# Substitutions in a minibinder against an Mth938-like domain

The target is Mth938-like domain-containing protein.

Target sequence: MIDSYSFGKIVIDGKEYTNDVIIFPDRVKSGWWRKEGHSLYPEDIEDITKESPEVLVVGTGAYGRLSIPSKTREYIKSDGIEIIAEKTEEACKTYNDLKDEKKTIAALHLTC

Starting binder sequence: SNHYLSKEVRDFMEGIRKDVARLPFSKKAKQRVRNLFKEVRILAKQGKMSDEQILDFIDRRIQQFIKEDQ

Backbone model:
């Protein structure tokens, strides 16, 4: 459960993170790194697609600057995964709403 | 004035300044953001960075400042 989010800081199950994160059903991966700073590519999410979630929630940053190219969206859809991309504050709410209903993974950019 | 930064980049930097000011970051972290923006203006005046390069540079430095502000 995401307890709180503010610019550059997220609290998940009582633990604070200041790097980008991936939230899996049973663990949190800290230090999520992307090859391009503001574009999401299939190679950035291989660990996610391997888990075969029903929903991937992408937090696009505080100002929504992380873009998801159509190529990446099609890659995710081809694996049967629904993608929801929102600014990270909204993405946190969506994750909390879905996590108990569907197998949901969140990939969250915390800053610009 | 000479706006070697686009309006979009200037508005982005102002939004960050406001967010950093209102959140519980240390005085040192807030000063680092102010110093970063001075550096950005210098680098932009040199004409060697695109808007996207400027924004990526800012984001990476701010992530570092927040991490170090533990």
């Amino acid at each position: 459960m995401i307890d709180s989010y503010s610019f550059g800081k997220i609290v998940i199950d009582g633990k604070e993170y200041t790097n980008d994160v991936i939230i899996f059903p049973d663990r949190v991966k800290s230090g999520w790194w992307r090859k391009e700073g503001h574009s999401l590519y299939p190679e950035d999410i291989e660990d996610i697609t391997k888990e075969s979630p029903e929903v991937l929630v992408v937090g696009t940053g505080a100002y929504g600057r992380l873009s998801i190219p159509s190529k990446t969206r099609e890659y995710i859809k081809s694996d049967g995964i629904e993608i929801i991309a929102e600014k990270t504050e909204e993405a946190c709410k969506t994750y909390n709403d879905l996590k108990d209903e569907k197998k949901t993974i969140a990939a969250l950019h915390l800053t610009c | 004035s000479n706006h070697y930064l686009s309006k979009e980049v200037r508005d982005f930097m102002e939004g960050i300044r406001k967010d950093v000011a209102r959140l519980p970051f240390s005085k040192k972290a807030k000063q680092r953001v102010r110093n970063l923006f001075k550096e950005v203006r210098i680098l932009a005046k040199q004409g060697k960075m695109s808007d996207e390069q400027i924004l990526d540079f800012i984001d990476r430095r701010i992530q570092q400042f927040i991490k170090e502000d533990q």

All structures and outcomes here are computed, and none has been measured in an experiment.

## The binder's first and third helices

Problem: How does the starting design respond to Phe25Gln + Ile62Asn?

Solution: Predicted affinity decreases sharply. Ile62 on helix 3 originally rests against target Phe7, which Phe25 grazes from a binder loop. The mutant cannot be placed reliably on the target. Polar amides probably make poor partners for an aromatic ring, though the two effects cannot be separated. The starting sequence remains the working design.

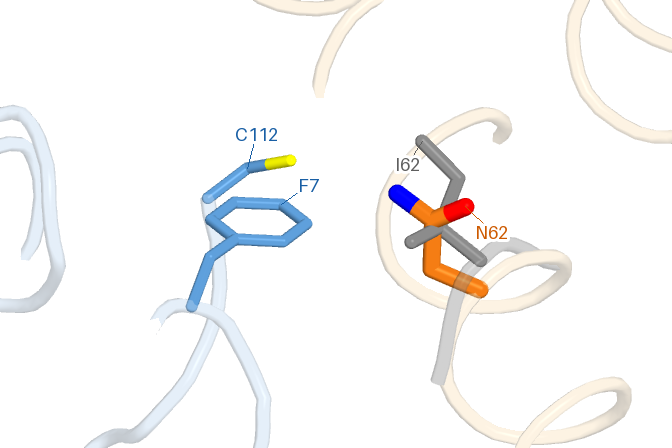
Ile62Asn laid onto the earlier pose, with the old side chain gray, the new one orange, and target Phe7 and Cys112 blue. Dashes in these pictures mark polar contacts in a single prediction; the description keeps to bonds found in a majority of the models.

Problem: What does Asp56His + Asp59Leu do on helix 3?

Solution: It is expected to hurt badly and is dropped. Asp56 hydrogen-bonds to target His38, and Asp59 to target His109, Thr111 and the Cys112 backbone. Leucine's side chain can form no such bonds, which may be part of why no dependable pose emerges.

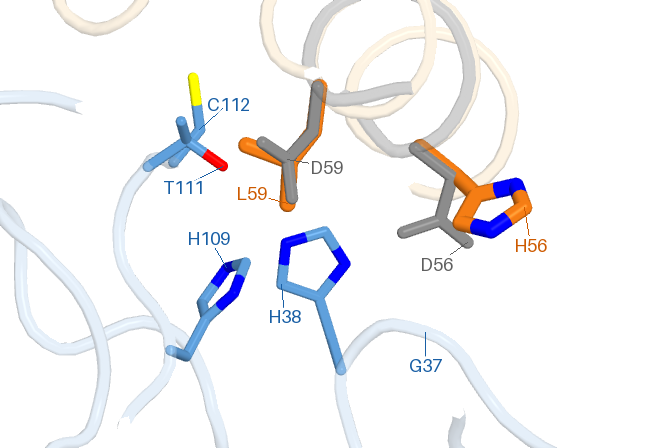
Asp56His + Asp59Leu laid onto the earlier pose, near target His38, His109, Thr111 and Cys112.

Problem: How does Phe12Val + Asp56Glu + Ile62Gln fare?

Solution: It is inferior by the score, so the working design stands. Valine shrinks a helix 1 side chain that lies against target Tyr63, Arg65 and Cys112. Glutamate lengthens the acid bonded to target His38, and glutamine makes a partner of target Phe7 polar. Any of these could matter, and the new pose is too uncertain to tell.

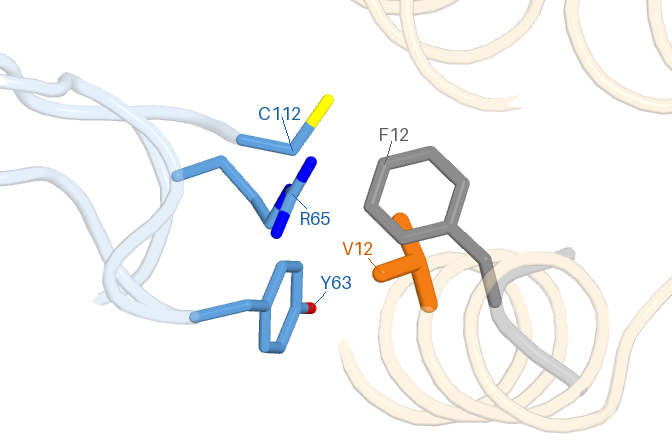
Phe12Val beside target Tyr63, Arg65 and Cys112.

Problem: What follows from Gly15Ala + Arg22Lys on helix 1?

Solution: Predicted affinity increases greatly, and both substitutions enter the working design. Gly15 hardly reaches target Tyr63, whereas alanine's methyl group sits against it. Alanine also generally stabilizes a helix better than glycine. Position 22 has no lasting target contact either way, so Ala15 is the likelier cause, though it is not tested alone. Binder Ile16, Leu23 and Arg60 gain contacts with target Phe7, Gly8 and Trp33, respectively, while binder Ile62 and Ile66 leave Phe7.

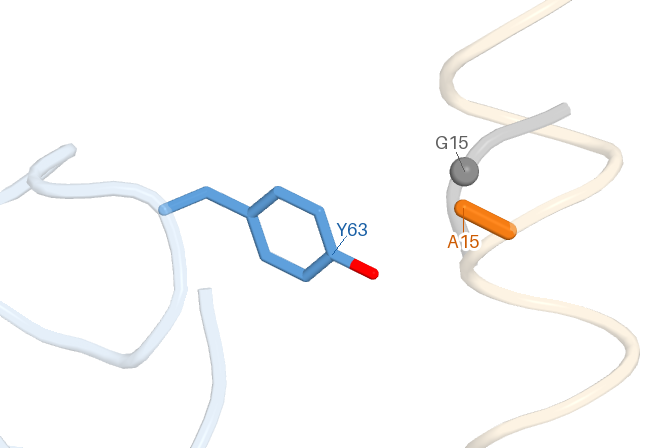
Gly15Ala next to target Tyr63.

Problem: On this new background, what is the effect of Asp56Glu + Asp59Met + Arg60Gln?

Solution: The combination is predicted to impair binding and is not kept. Met59 lies against target His38, Arg65 and Cys112 but makes none of aspartate's hydrogen bonds. Position 56 trades a salt bridge with target Arg65 for a hydrogen bond to His38, and Gln60 gives up arginine's contacts with target Trp33, Gly37 and the Arg34 backbone. Lost polar pairing is a plausible cost.

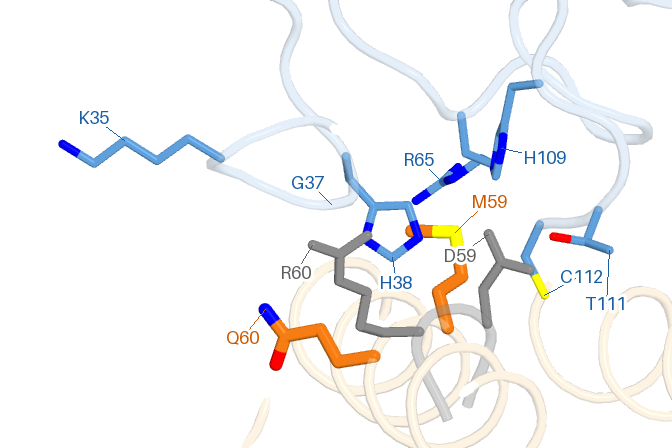
Asp59Met + Arg60Gln among target Gly37, His38, Arg65, His109, Thr111 and Cys112.

## Around target Phe7, Tyr63 and Arg65

Problem: Does Leu23Phe + Asp56Glu help or hurt?

Solution: It is expected to hurt, and neither substitution stays. In the binder loop, Leu23 touches target Phe7 and Gly8, while the larger phenylalanine meets Ser6 and Phe7. Glu56 reaches the backbone of target Gly37, abandoning aspartate's contact with His38 and salt bridge to Arg65. Both substitutions preserve chemical class, so size or shape may be the difficulty.

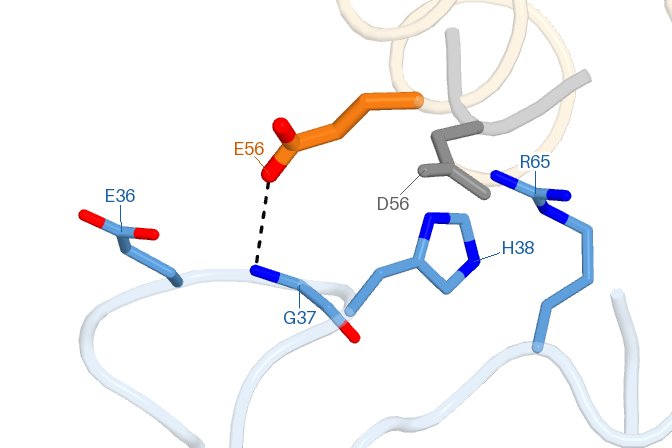
Asp56Glu with target Glu36, Gly37, His38 and Arg65.

Problem: What happens with Ile16Arg + Leu55Val?

Solution: By the model, this mutant is far less likely to bind, and it is discarded. Ile16 occupies a largely nonpolar patch of target Phe7, Tyr63 and Cys112, where a long, charged arginine is probably hard to accommodate. Leu55 leans on target Arg65, and valine is shorter and less suited to a helix. With no trustworthy pose, both explanations remain open.

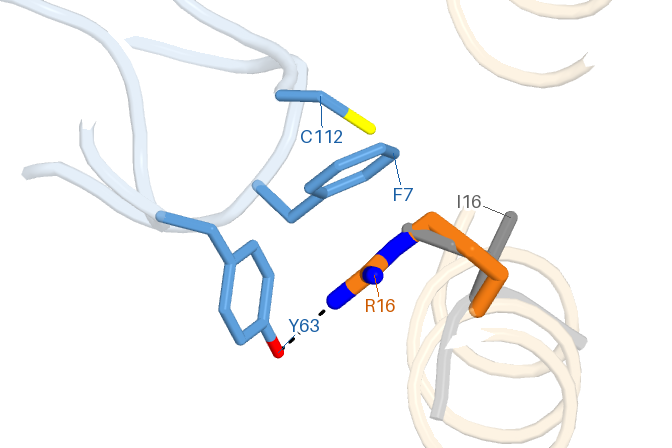
Ile16Arg with target Phe7, Tyr63 and Cys112.

Problem: How does Leu23Tyr + Pro24Asn + Glu52Gly compare with the working design?

Solution: It is far inferior by the score and is set aside. Tyr23 meets target Ser6 and Phe7, as phenylalanine does there, and Gly52 forfeits a salt bridge to target Arg65. Position 24 has no stable target contact, but removing a loop proline and adding a helical glycine could both loosen the binder. The pose moves, separating binder Ile16 from target Phe7 and binder Arg60 from target Trp33.

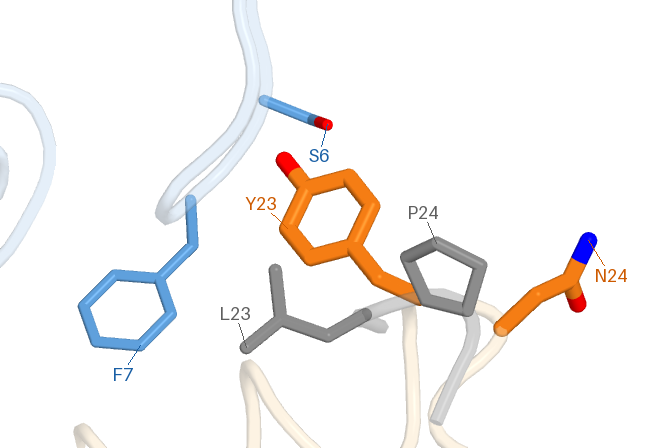
Leu23Tyr + Pro24Asn near target Ser6 and Phe7, with the old binder laid onto the new pose.

Problem: What comes of Val9Ile + Phe12Met on helix 1?

Solution: The pair is predicted to improve binding and is carried forward. Met12 keeps phenylalanine's contacts with target Tyr63 and Cys112, while position 9 still has no steady partner. The binder settles differently: its Glu8 forms a salt bridge with target Arg65 as its Asp56 loses one, its Ala15 backbone bonds to target Tyr63, and its Ile62 returns to target Phe7. Flexible methionine may permit this adjustment, although Ile9 could contribute indirectly.

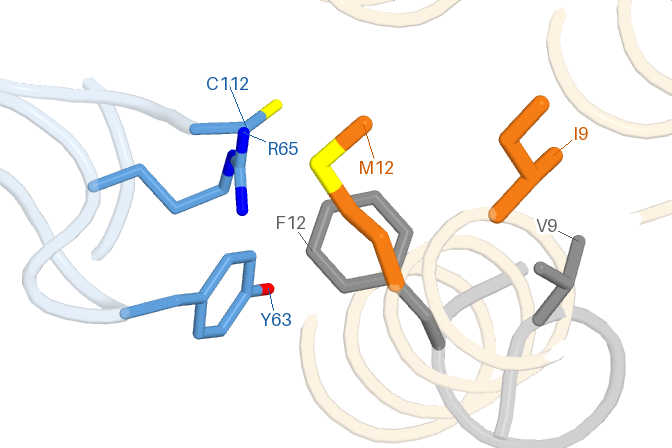
Val9Ile + Phe12Met with target Tyr63, Arg65 and Cys112.

Problem: Where does Ala29Leu + Ile62Leu + Phe65Tyr lead?

Solution: The mutant is superior by the score and becomes the working design. Leu62 keeps isoleucine's contact with target Phe7 but not with Cys112, while binder Leu55 gains target His38 and Cys112. Positions 29, on helix 2, and 65, on helix 3, make no persistent target contact. The helices may pack together differently, but the contacts do not single out a cause.

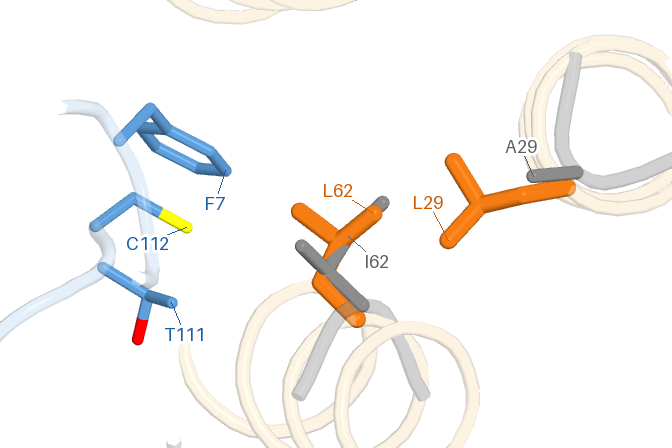
Ala29Leu + Ile62Leu with target Phe7, Thr111 and Cys112.

## Helix 3 and the target's C-terminal end

Problem: What is the result of Asp59Glu + Leu62Ala?

Solution: Predicted affinity decreases steeply, so Asp59 and Leu62 stay. Glu59 still hydrogen-bonds to target His38, His109, Thr111 and the Cys112 backbone, but Ala62 scarcely reaches target Phe7. Binder Met12 also loses target Tyr63, and binder Ile16 loses target Cys112. Alanine may leave a gap, or the longer acid may keep its bonds at the expense of nearby packing.

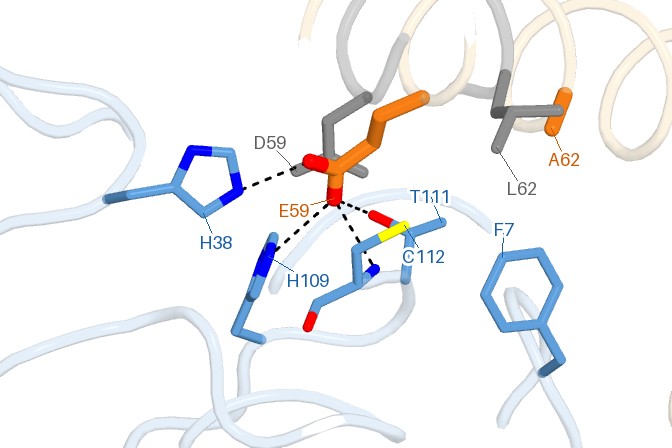
Asp59Glu + Leu62Ala with target Phe7, His38, His109, Thr111 and Cys112.

Problem: How does the design take to Leu55Trp + Ile66Trp + Lys67Ser?

Solution: The set is expected to hurt greatly and is left behind. Trp55 retains target His38 and Arg65 but loses Cys112. Ile66 spans target Phe7, Gly8, Lys9 and Thr18, whereas Trp66 meets only Phe7. Ser67 gives up just a glancing touch on target Thr18 and Asn19. The bulky indole rings seem to fit less well than the branched chains they replace.

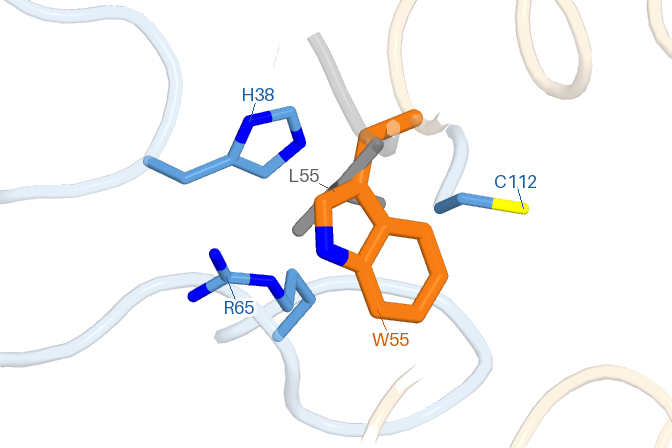
Leu55Trp beside target His38, Arg65 and Cys112.

Problem: What about the adjacent pair Leu55Phe + Asp56Pro?

Solution: The model makes this mutant much less likely to bind, and it is rejected. Phe55 touches target His38, Arg65 and Cys112, just as leucine does. Pro56 loses the hydrogen bond to His38 and, lacking a backbone amide hydrogen, may disturb helix 3. That makes proline the stronger suspect, without clearing phenylalanine.

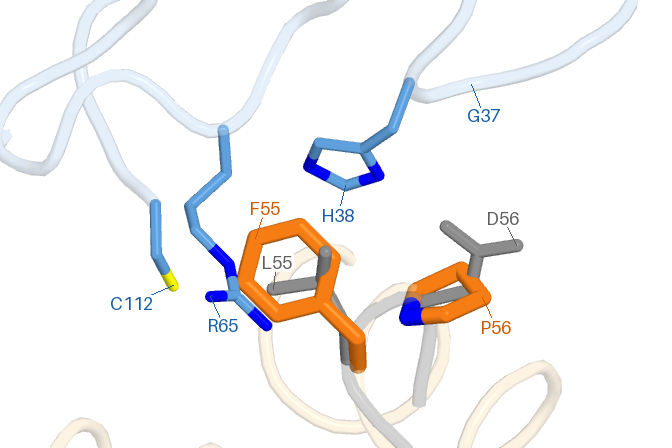
Leu55Phe + Asp56Pro with target Gly37, His38, Arg65 and Cys112.

## Helix 1 and the loop beyond it

Problem: What does Phe25Tyr + Glu52Gln do?

Solution: Predicted affinity is essentially unchanged, and the working design stays as it is. Tyr25 keeps the ring's contact with target Lys9 and adds a hydrogen bond to the target Phe7 backbone. Glu52 has no steady partner by now, and Gln52 only brushes target His38. Binder Ile16 and Val20 gain target Phe7, but binder Ile66 loses target Gly8 and Lys9, so gains and losses may cancel.

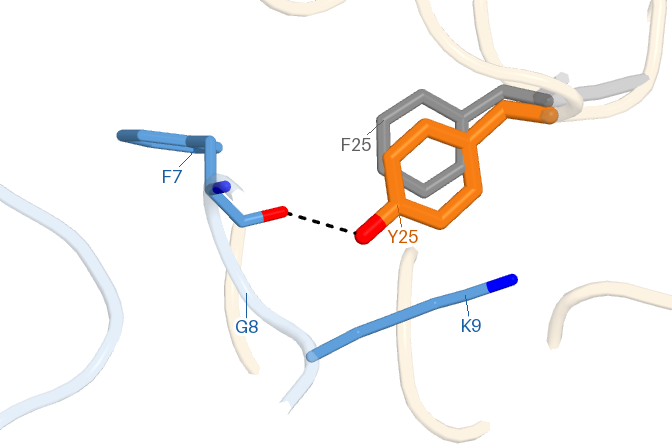
Phe25Tyr near target Phe7, Gly8 and Lys9.

Problem: And how does Met12Tyr + Phe25Tyr perform?

Solution: It is predicted to impair binding severely and is not adopted. Tyr12 keeps target Tyr63 but exchanges Cys112 for Arg65, and Tyr25 moves from target Lys9 to Phe7. In the altered pose, binder Glu52 and Asp56 replace Glu8 as salt-bridge partners of target Arg65. Since the previous mutant tolerates Tyr25, Tyr12 is the probable cause, its rigid, hydroxyl-tipped ring perhaps fitting poorly beside Cys112.

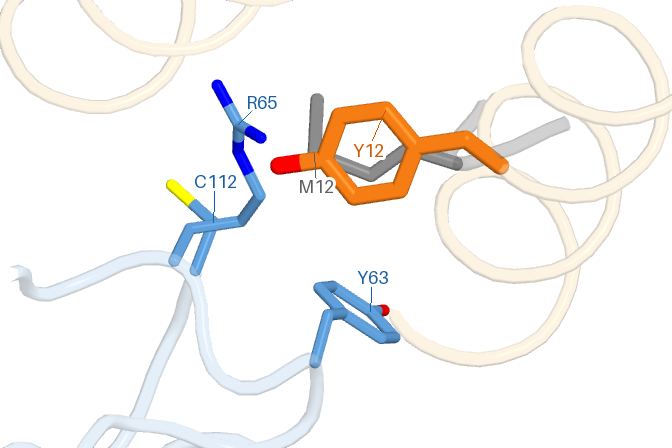
Met12Tyr with target Tyr63, Arg65 and Cys112.

Problem: What is the outcome of Ile16Met + Phe25Ile + Leu55Ala?

Solution: By the score it is greatly inferior, and nothing is carried forward. Met16 gains target Phe7 and a backbone hydrogen bond to Tyr63 but loses Cys112. Ile25 no longer rests on target Lys9, and Ala55 only skims target His38, Arg65 and Cys112. Binder Leu23 also leaves target Ser6 and Phe7. Thinner packing in several places probably outweighs the gains.

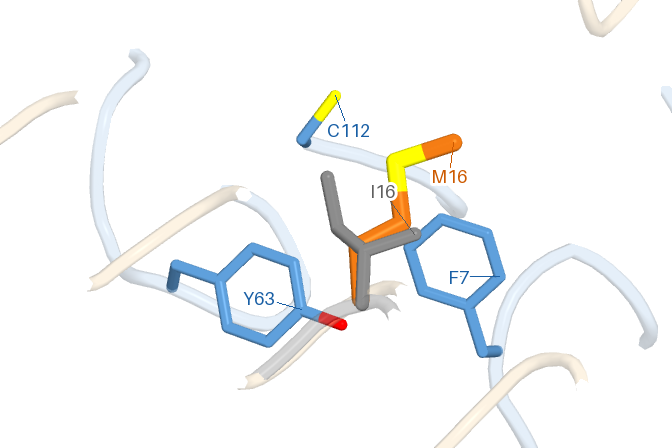
Ile16Met with target Phe7, Tyr63 and Cys112.

## The polar site at target His38, His109 and Thr111

Problem: What happens on swapping acids in Glu52Asp + Asp59Glu?

Solution: Predicted affinity decreases markedly, and the original acids remain. Asp52 makes only a faint new contact with target His38. Glu59 keeps the bonds to target His109, Thr111 and the Cys112 backbone but loses His38, while binder Leu55 and Leu62 part from target Cys112 and Phe7, respectively. Both Glu59 mutants fare badly, suggesting that length matters as well as charge, though neither isolates the substitution.

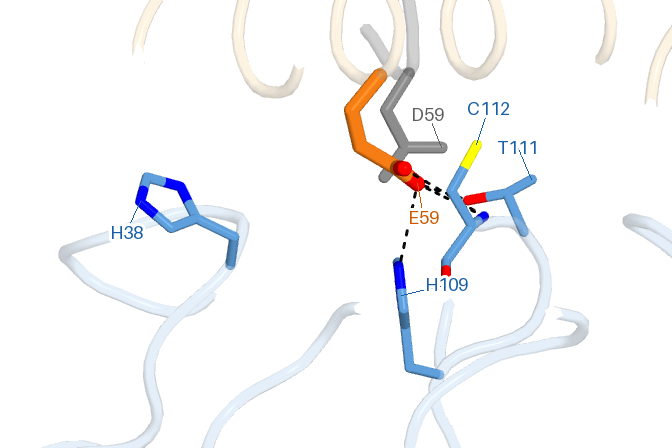
Asp59Glu with target His38, His109, Thr111 and Cys112.

Problem: How does Asp59Tyr + Lys67His turn out?

Solution: It is expected to hurt substantially and is not retained. Tyr59 hydrogen-bonds to target Asp20 and Arg34 in place of aspartate's partners, and His67 turns a slight touch on target Thr18 and Asn19 into hydrogen bonds. Binder Leu55 loses target Arg65 and Cys112, and binder Asp56 loses its bond to target His38. The new bonds apparently cannot replace the arrangement around Asp59.

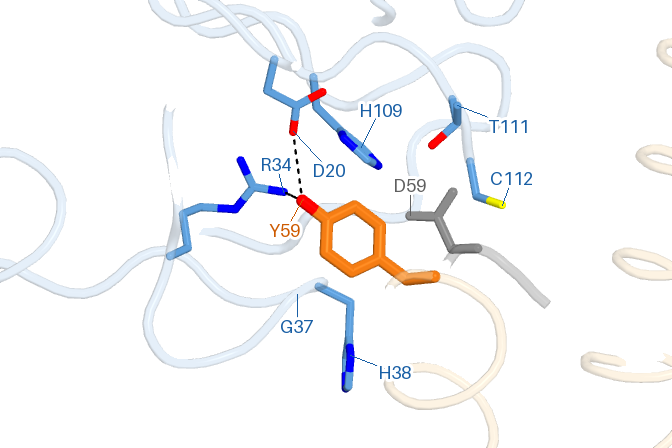
Asp59Tyr among target Asp20, Arg34, His38, His109, Thr111 and Cys112.

## The whole interface

The best design overall carries Val9Ile + Phe12Met + Gly15Ala + Arg22Lys + Ala29Leu + Ile62Leu + Phe65Tyr. By the model it is far more likely to bind than the start, and its interface is predicted with confidence.

Final sequence: SNHYLSKEIRDMMEAIRKDVAKLPFSKKLKQRVRNLFKEVRILAKQGKMSDEQILDFIDRRLQQYIKEDQ

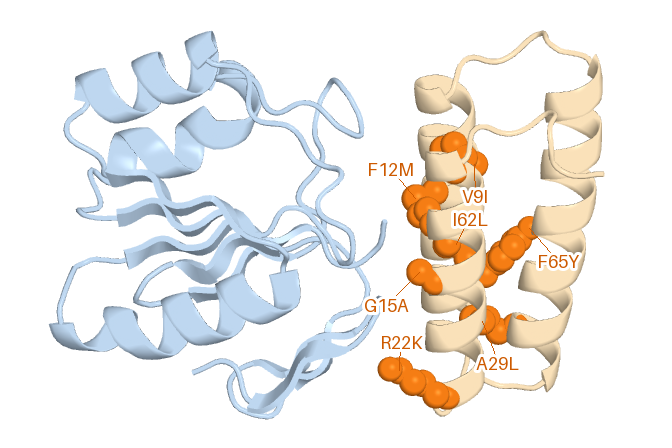
The final complex, with the target pale blue, the binder pale orange and side chains that differ from the start as orange spheres.

On helix 3, the predictions favor a short acid, Asp59, hydrogen-bonded to target His38, His109, Thr111 and the Cys112 backbone, with binder Asp56 also bonded to His38. Around these they favor medium-sized aliphatic side chains: Leu55 against target His38, Arg65 and Cys112, Leu62 against target Phe7, and Ile66 across target Phe7, Gly8, Lys9 and Thr18.

On helix 1, the favored design surrounds target Tyr63 with flexible Met12, small Ala15, branched Ile16 and a hydrogen bond from Asp19, while binder Glu8 pairs with target Arg65. In the binder loop, hydrophobic Leu23 and Phe25 cover target Ser6, Phe7 and Lys9.

The predictions disfavor mutants that lengthen or remove the acid at binder position 59, put a polar or tiny residue at 62, or place arginine at 16, tyrosine at 12 or proline at 56. The same goes for aromatic rings at 23, 55 or 66 and shorter side chains at 55. Because every mutant combines substitutions, these preferences are inferences, best supported at positions such as 55, 59 and 62, where several mutants agree.